# An antibody interface on acetolactate synthase

The surface covered by this antibody Fv is a patch of β-strands and adjoining loops on an acetolactate synthase from Bacteroidota, whose sequence here may represent a single domain. Structures and binding outcomes are all computed, and none has been checked by experiment.

Target sequence: MKTIKQISIFLENQRGKLSDILTALKDENIEIQAASVADTIDYGILRLITSNQVKASELLSAKGHLVIINEVLAIEVESDTAAFANAIDVLTSGGCTINYLYTFHKAGKLVLIIRPSNLEKAEKVALSNGLNLIRGWE

Starting design: VH: QVQLQQSGPELVRPGASVKISCKASGYNEGSSAENWVKQRPGQGLEWIGWIIPEEVMAKYNEKFKGKATLTVDKSSSTAFMQLSSLTSEDSAVYFCATDYFRAAGYWGQGTTVTVSS VL: DIVMTQAAFSNPVTLGTSASISCRSSKSLLSSDGYNYMYWYLQRPGQSPQLLIYRTSILASGVPDRFSGSGSGTDFALRISRVEAEDVGVYYCGQNDESHVTFGTGTKLELK

The strands present hydrophobic F10, I45 and I68 along with polar S8, N70, N99, Y100, R47 and R115. The loops contribute E12, N13, I41, D42, Y43 and L66. Binder residues are marked HC (heavy chain) or LC (light chain), and unmarked residues are the target's. Numbering is sequential along each chain. Each candidate is compared with the template, the best design up to that point.

## The aromatic pair F10 and Y43 and its surroundings

The first candidate combines HC I52->V, LC D33->A and LC S99->G, and its predicted affinity is much lower. HC I52, in CDR-H2, rests against both F10 and Y43, whereas the shorter valine only grazes Y43. Glycine gives up the contact with F10 and the hydrogen bonds to E12 that LC S99 makes from CDR-L3. LC D33 is peripheral to begin with, so the other two changes are the likelier causes.

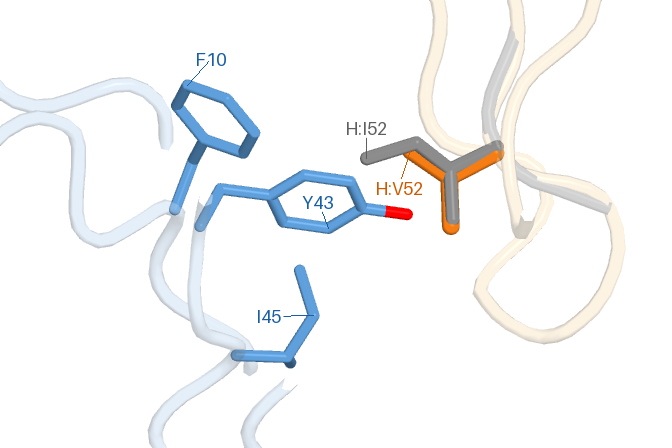
HC I52->V beside F10, Y43 and I45, with the old side chain in gray, the new one in orange and target residues in blue. These views use one predicted model apiece and draw its polar contacts as dashes; only those that persist from model to model count as bonds in the text.

With HC I52->V, HC E55->R and HC V56->G, the design is far less likely to bind, by the model. No reliable placement emerges, so the new contacts are unknown. In the template, HC E55 forms a salt bridge with R47 and hydrogen-bonds to S8. Arginine would bring a positive charge toward R47, a plausible liability alongside the shortened HC 52.

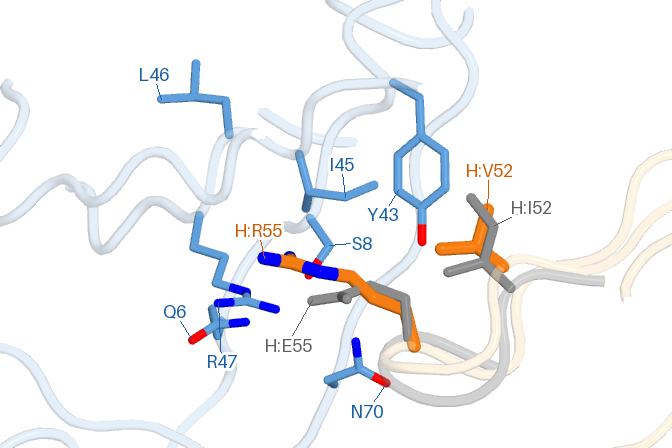
HC E55->R and HC I52->V, laid onto the template's pose, near S8, Y43, I45 and R47.

HC I52->R, together with LC S32->G and LC D33->S in CDR-L1, is expected to hurt badly. The arginine meets F10 and I45 but leaves Y43, and HC E55 loses S8, which suggests that a long, charged side chain fits this site poorly. Glycine also removes the hydrogen bonds of LC S32 to N13 and R15. New contacts from LC Y37 and LC R55 to D42 evidently fail to compensate.

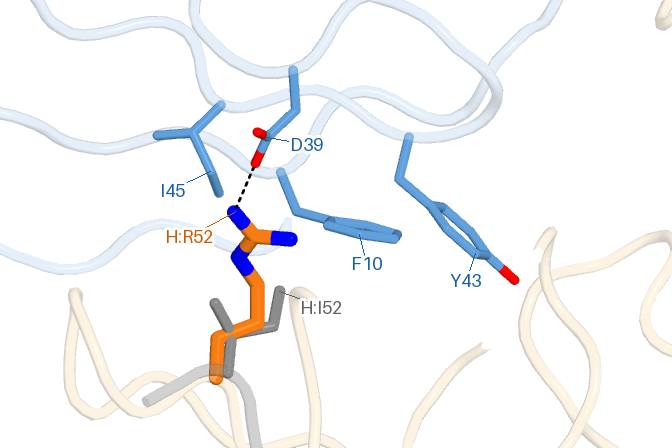
HC I52->R among F10, D39, Y43 and I45.

For HC S32->R, HC E54->Q and HC Y100->K, the predicted effect is negative. Glutamate at HC 54 pairs with R115, hydrogen-bonds to N99 and lies against Y100. Neutral glutamine retains only nonbonded contact with N99, so the missing charge may matter. HC 32 trades a hydrogen bond to D42 for a backbone one to Y43, while HC 100 stays marginal.

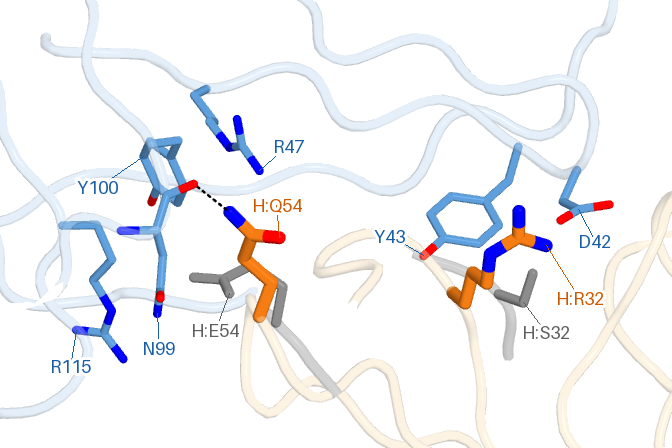
HC E54->Q and HC S32->R with D42, Y43, N99, Y100 and R115.

Predicted affinity is much lower when HC I52->Y accompanies LC D33->T and LC S99->A. The bulky tyrosine sits against I45 instead of F10 and Y43. Alanine keeps the backbone hydrogen bond to E12 but lacks serine's hydroxyl for the side-chain one, and threonine settles against N13. Salt bridges appear at E12 and D42, yet they seem not to repay the lost aromatic contacts and hydrogen bonds.

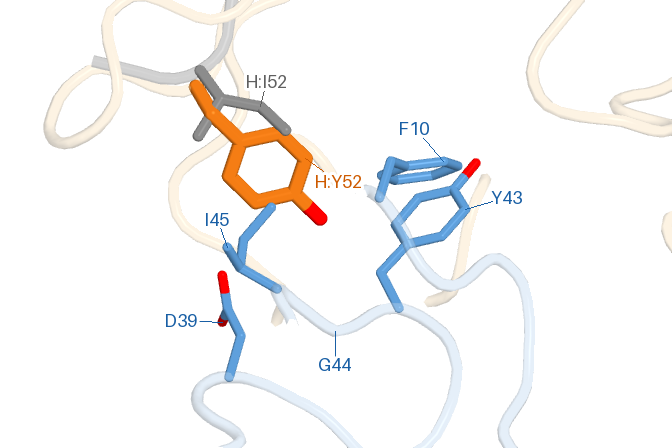
HC I52->Y with F10, D39, Y43, G44 and I45.

## The loops bearing N13 and D42

The pair HC A33->R and LC E98->D is expected to help. In CDR-H1, alanine scarcely reaches Y43, while arginine lies against the ring and donates a hydrogen bond to the D42 backbone. In CDR-L3, the shorter aspartate exchanges a backbone hydrogen bond to E12 for close contact with F10 and E12 and a bond to the N13 backbone. Either change may carry the gain, which comes despite HC R102 leaving E12 and the acidic HC D99 now lying close to D42. This candidate becomes the template.

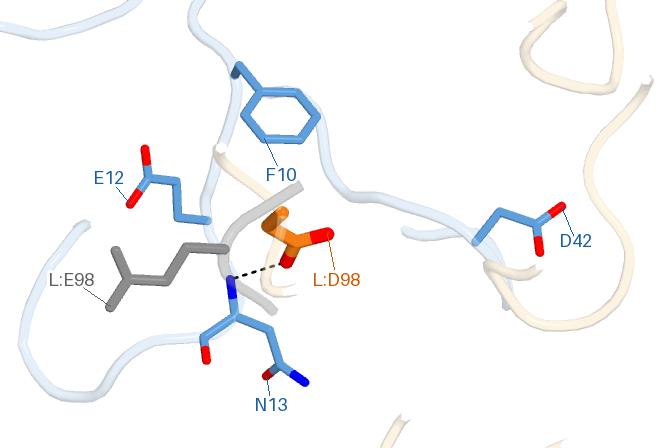
LC E98->D, with the earlier binder laid onto the new pose, beside F10, E12, N13 and D42.

## The strand face around I45 and I68

HC M57->F, LC D33->N and LC D98->N together have a strongly negative predicted effect. Methionine, in CDR-H2, spreads across S8, I9, F10, I45, L66 and I68. Phenylalanine keeps these and adds V67, but HC E54 loses its bonds to N99 and R115, and HC R33 its bond to D42. LC N98 turns its hydrogen bond from the N13 backbone to that of D42, and LC 33 lets go of N13.

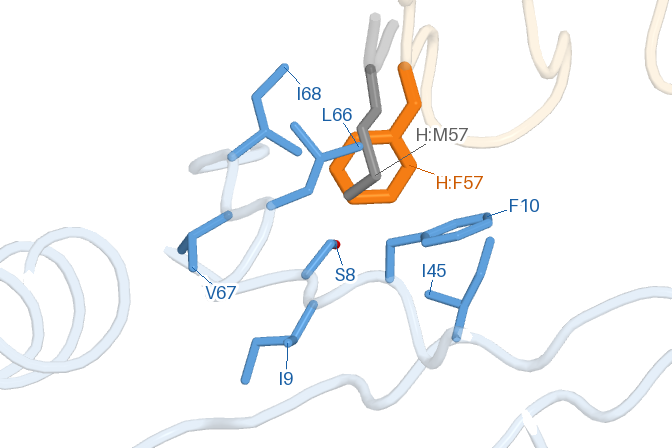
HC M57->F against S8, I9, F10, I45, L66, V67 and I68.

Making only HC M57->F and LC D98->N also leaves the design far less likely to bind, by the model. HC E54 and HC R33 lose the same bonds, although HC E55 gains one to Y100. The change at LC 33 is therefore not needed for the decline. A rigid ring may shift the binder where flexible methionine adapts, but the neutralized LC 98 could equally be responsible.

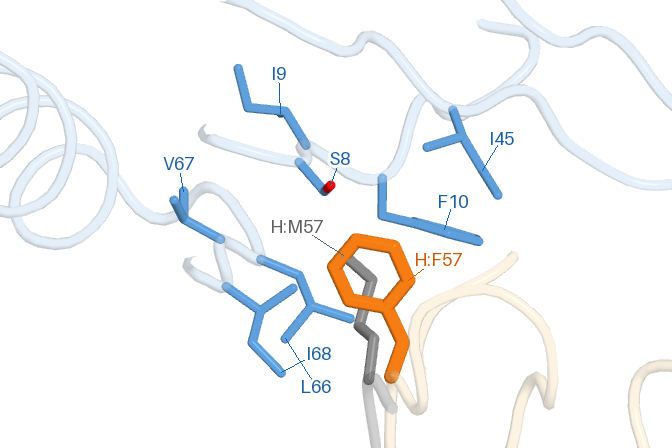
HC M57->F with F10, I45, L66, I68 and neighboring target residues.

The combination of HC S31->Y, HC M57->F and HC F101->N is expected to hurt considerably. Tyrosine adds a backbone hydrogen bond to Y43, asparagine preserves the contacts of HC 101 with I41 and D42, and HC K59 slips off L66. These small differences do not explain so large a drop. Since LC D98 is intact here, suspicion falls more heavily on the recurring HC F57.

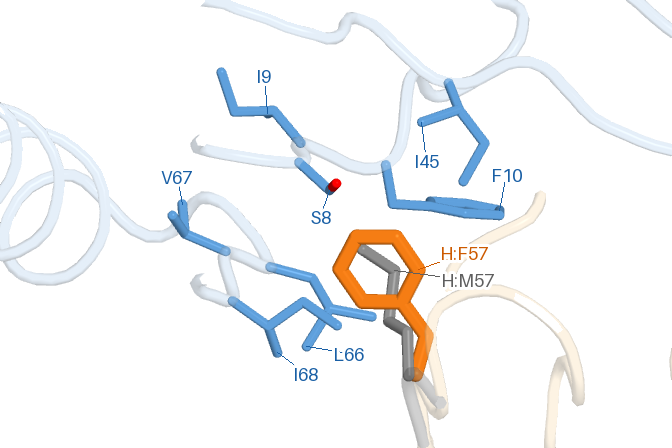
HC M57->F beside S8, F10, I45, V67 and I68.

## From R115 to the I41–Y43 loop

With HC E54->Q and HC R102->Y, predicted affinity is much lower. Glutamine stays against N99 and Y100 but again forms neither the hydrogen bond nor the salt bridge. In CDR-H3, tyrosine keeps the backbone bond to D42 and adds contact with I41, while LC D33 loses N13. Each change removes a charge that complements the nearby target, which may outweigh the extra aromatic contact.

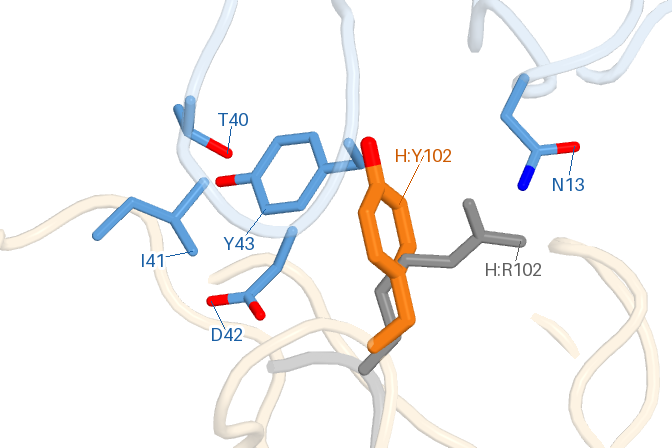
HC R102->Y with N13, T40, I41, D42 and Y43.

A candidate carrying HC I52->L, HC M57->F and LC D98->N has a large negative predicted effect. Leucine, an isomer of isoleucine, holds Y43 but loses F10, hinting that shape matters as well as hydrophobicity. LC N98 also leaves F10, HC W50 leaves L66, and HC R33 disengages from D42 and Y43. The other two changes already fare poorly together, so leucine's share is unknown.

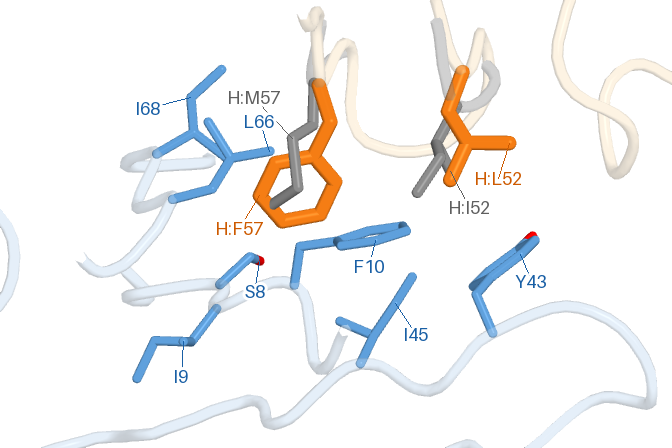
HC M57->F and HC I52->L with F10, Y43, I45, L66 and I68.

HC S32->N with HC E54->D makes binding less likely, by the model. HC 32 has no lasting target contact before or after. Aspartate retains the negative charge but, being a methylene shorter, only brushes N99 and R115, and HC R33 loses its bond to D42. HC 54 thus appears to need reach as well as charge.

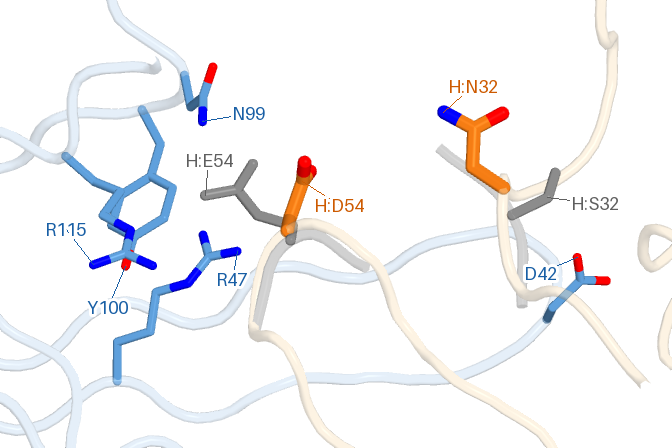
HC E54->D and HC S32->N with D42, R47, N99, Y100 and R115.

Predicted affinity falls steeply with HC R33->K and HC A58->G. Lysine still lies against Y43 but drops the hydrogen bond to the D42 backbone, perhaps because its amine cannot reproduce the geometry of arginine's guanidinium. LC D33 also loses N13. HC 58 is only tenuously in contact with L66 either way, although glycine could loosen CDR-H2.

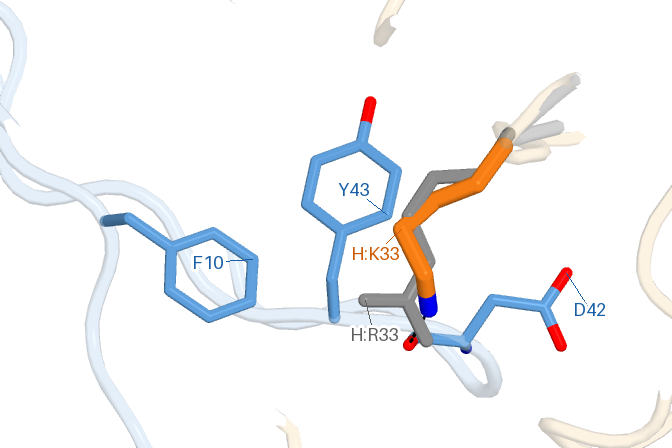
HC R33->K beside F10, D42 and Y43.

For HC S31->K, HC D99->N and LC S31->N, the predicted effect is positive. Aspartate at HC 99, in CDR-H3, faces the like charge of D42, whereas the similarly sized, neutral asparagine hydrogen-bonds to it. HC R33 now also forms a salt bridge with D42. HC 31 remains peripheral, LC 31 and LC D33 lose their hydrogen bonds to N13, and HC F101 and HC R102 lose their backbone bonds to D42. Relief of repulsion is the likeliest explanation, though it is not tested alone. All three changes enter the template.

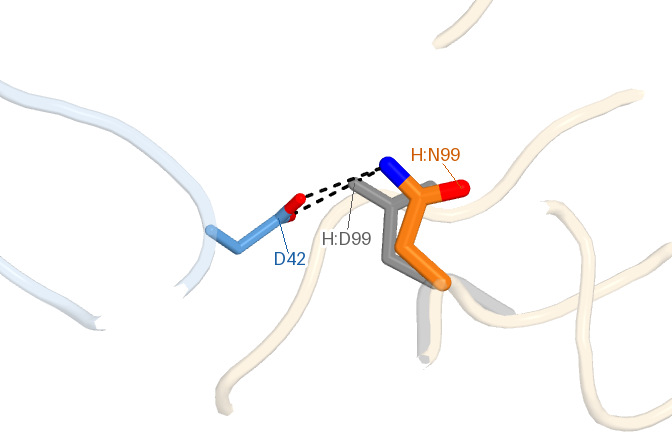
HC D99->N beside D42.

## CDR-H2 and the rim of CDR-L1

HC I52->N and LC S32->D are expected to hurt severely. The model cannot place this candidate with confidence, so only the former contacts are informative. LC S32 has no consistent partner in the template, while HC I52 spans F10 and Y43. A short, polar amide is plausibly a poor substitute between those rings.

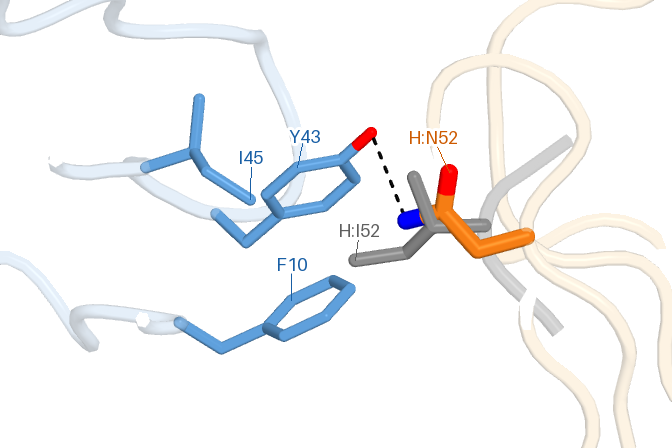
HC I52->N with F10, Y43 and I45.

The set HC I52->F, HC E54->D and LC S32->G gives much lower predicted affinity. Phenylalanine touches Y43 and I45 but misses F10, and HC M57 loses I9. Aspartate makes a backbone hydrogen bond to R115 in place of glutamate's salt bridge and its contacts with N99 and Y100. LC 32 remains unengaged, which points to the heavy-chain changes.

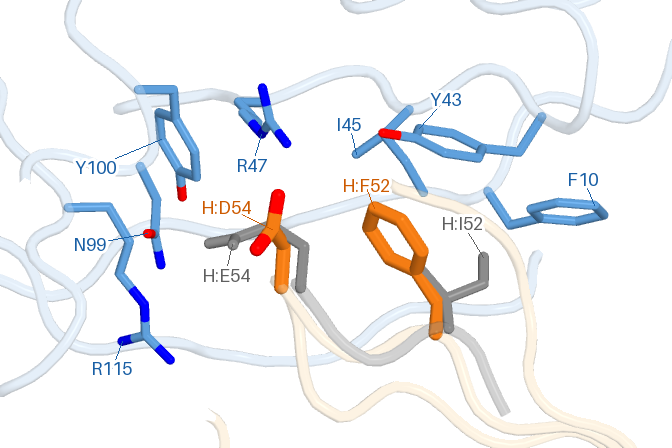
HC E54->D and HC I52->F with F10, Y43, I45, N99, Y100 and R115.

## The resulting interface

The best design carries HC S31->K, HC A33->R, HC D99->N, LC S31->N and LC E98->D. Its interface is modelled with confidence, and its predicted affinity is far higher than that of the starting design.

Final design: VH: QVQLQQSGPELVRPGASVKISCKASGYNEGKSRENWVKQRPGQGLEWIGWIIPEEVMAKYNEKFKGKATLTVDKSSSTAFMQLSSLTSEDSAVYFCATNYFRAAGYWGQGTTVTVSS VL: DIVMTQAAFSNPVTLGTSASISCRSSKSLLNSDGYNYMYWYLQRPGQSPQLLIYRTSILASGVPDRFSGSGSGTDFALRISRVEAEDVGVYYCGQNDDSHVTFGTGTKLELK

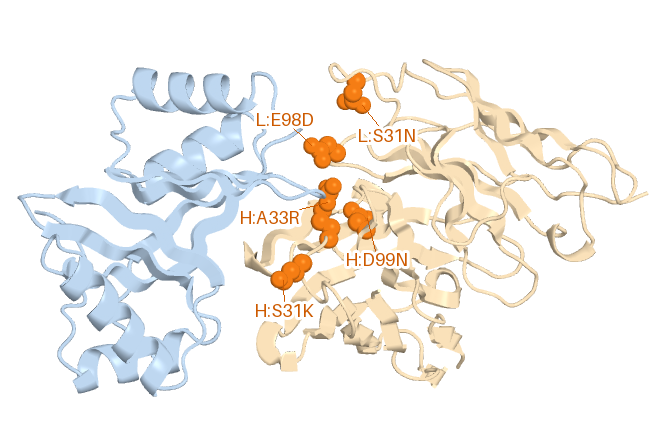
The whole final complex, with the target in pale blue, the binder in pale orange and side chains that differ from the start as orange spheres.

Because changes always come in groups, preferences at single positions are inferences. On the hydrophobic face, the predictions favor isoleucine at HC 52 and flexible methionine at HC 57, flanked by HC W50 against F10 and L66. No replacement at HC 52 is seen to hold both F10 and Y43. Toward the basic R115 and R47, they favor full-length glutamates at HC 54 and HC 55.

Around the acidic D42, the predictions favor arginine at HC 33, a neutral amide at HC 99 and retention of HC R102. LC 98 does best as aspartate, next to F10, E12 and the N13 backbone, with LC S99 left in place. They disfavor resizing or reshaping HC 52, phenylalanine at HC 57, shortening or neutralizing HC E54, a positive charge facing R47, lysine at HC 33, asparagine at LC 98 and an acid at HC 99 beside D42.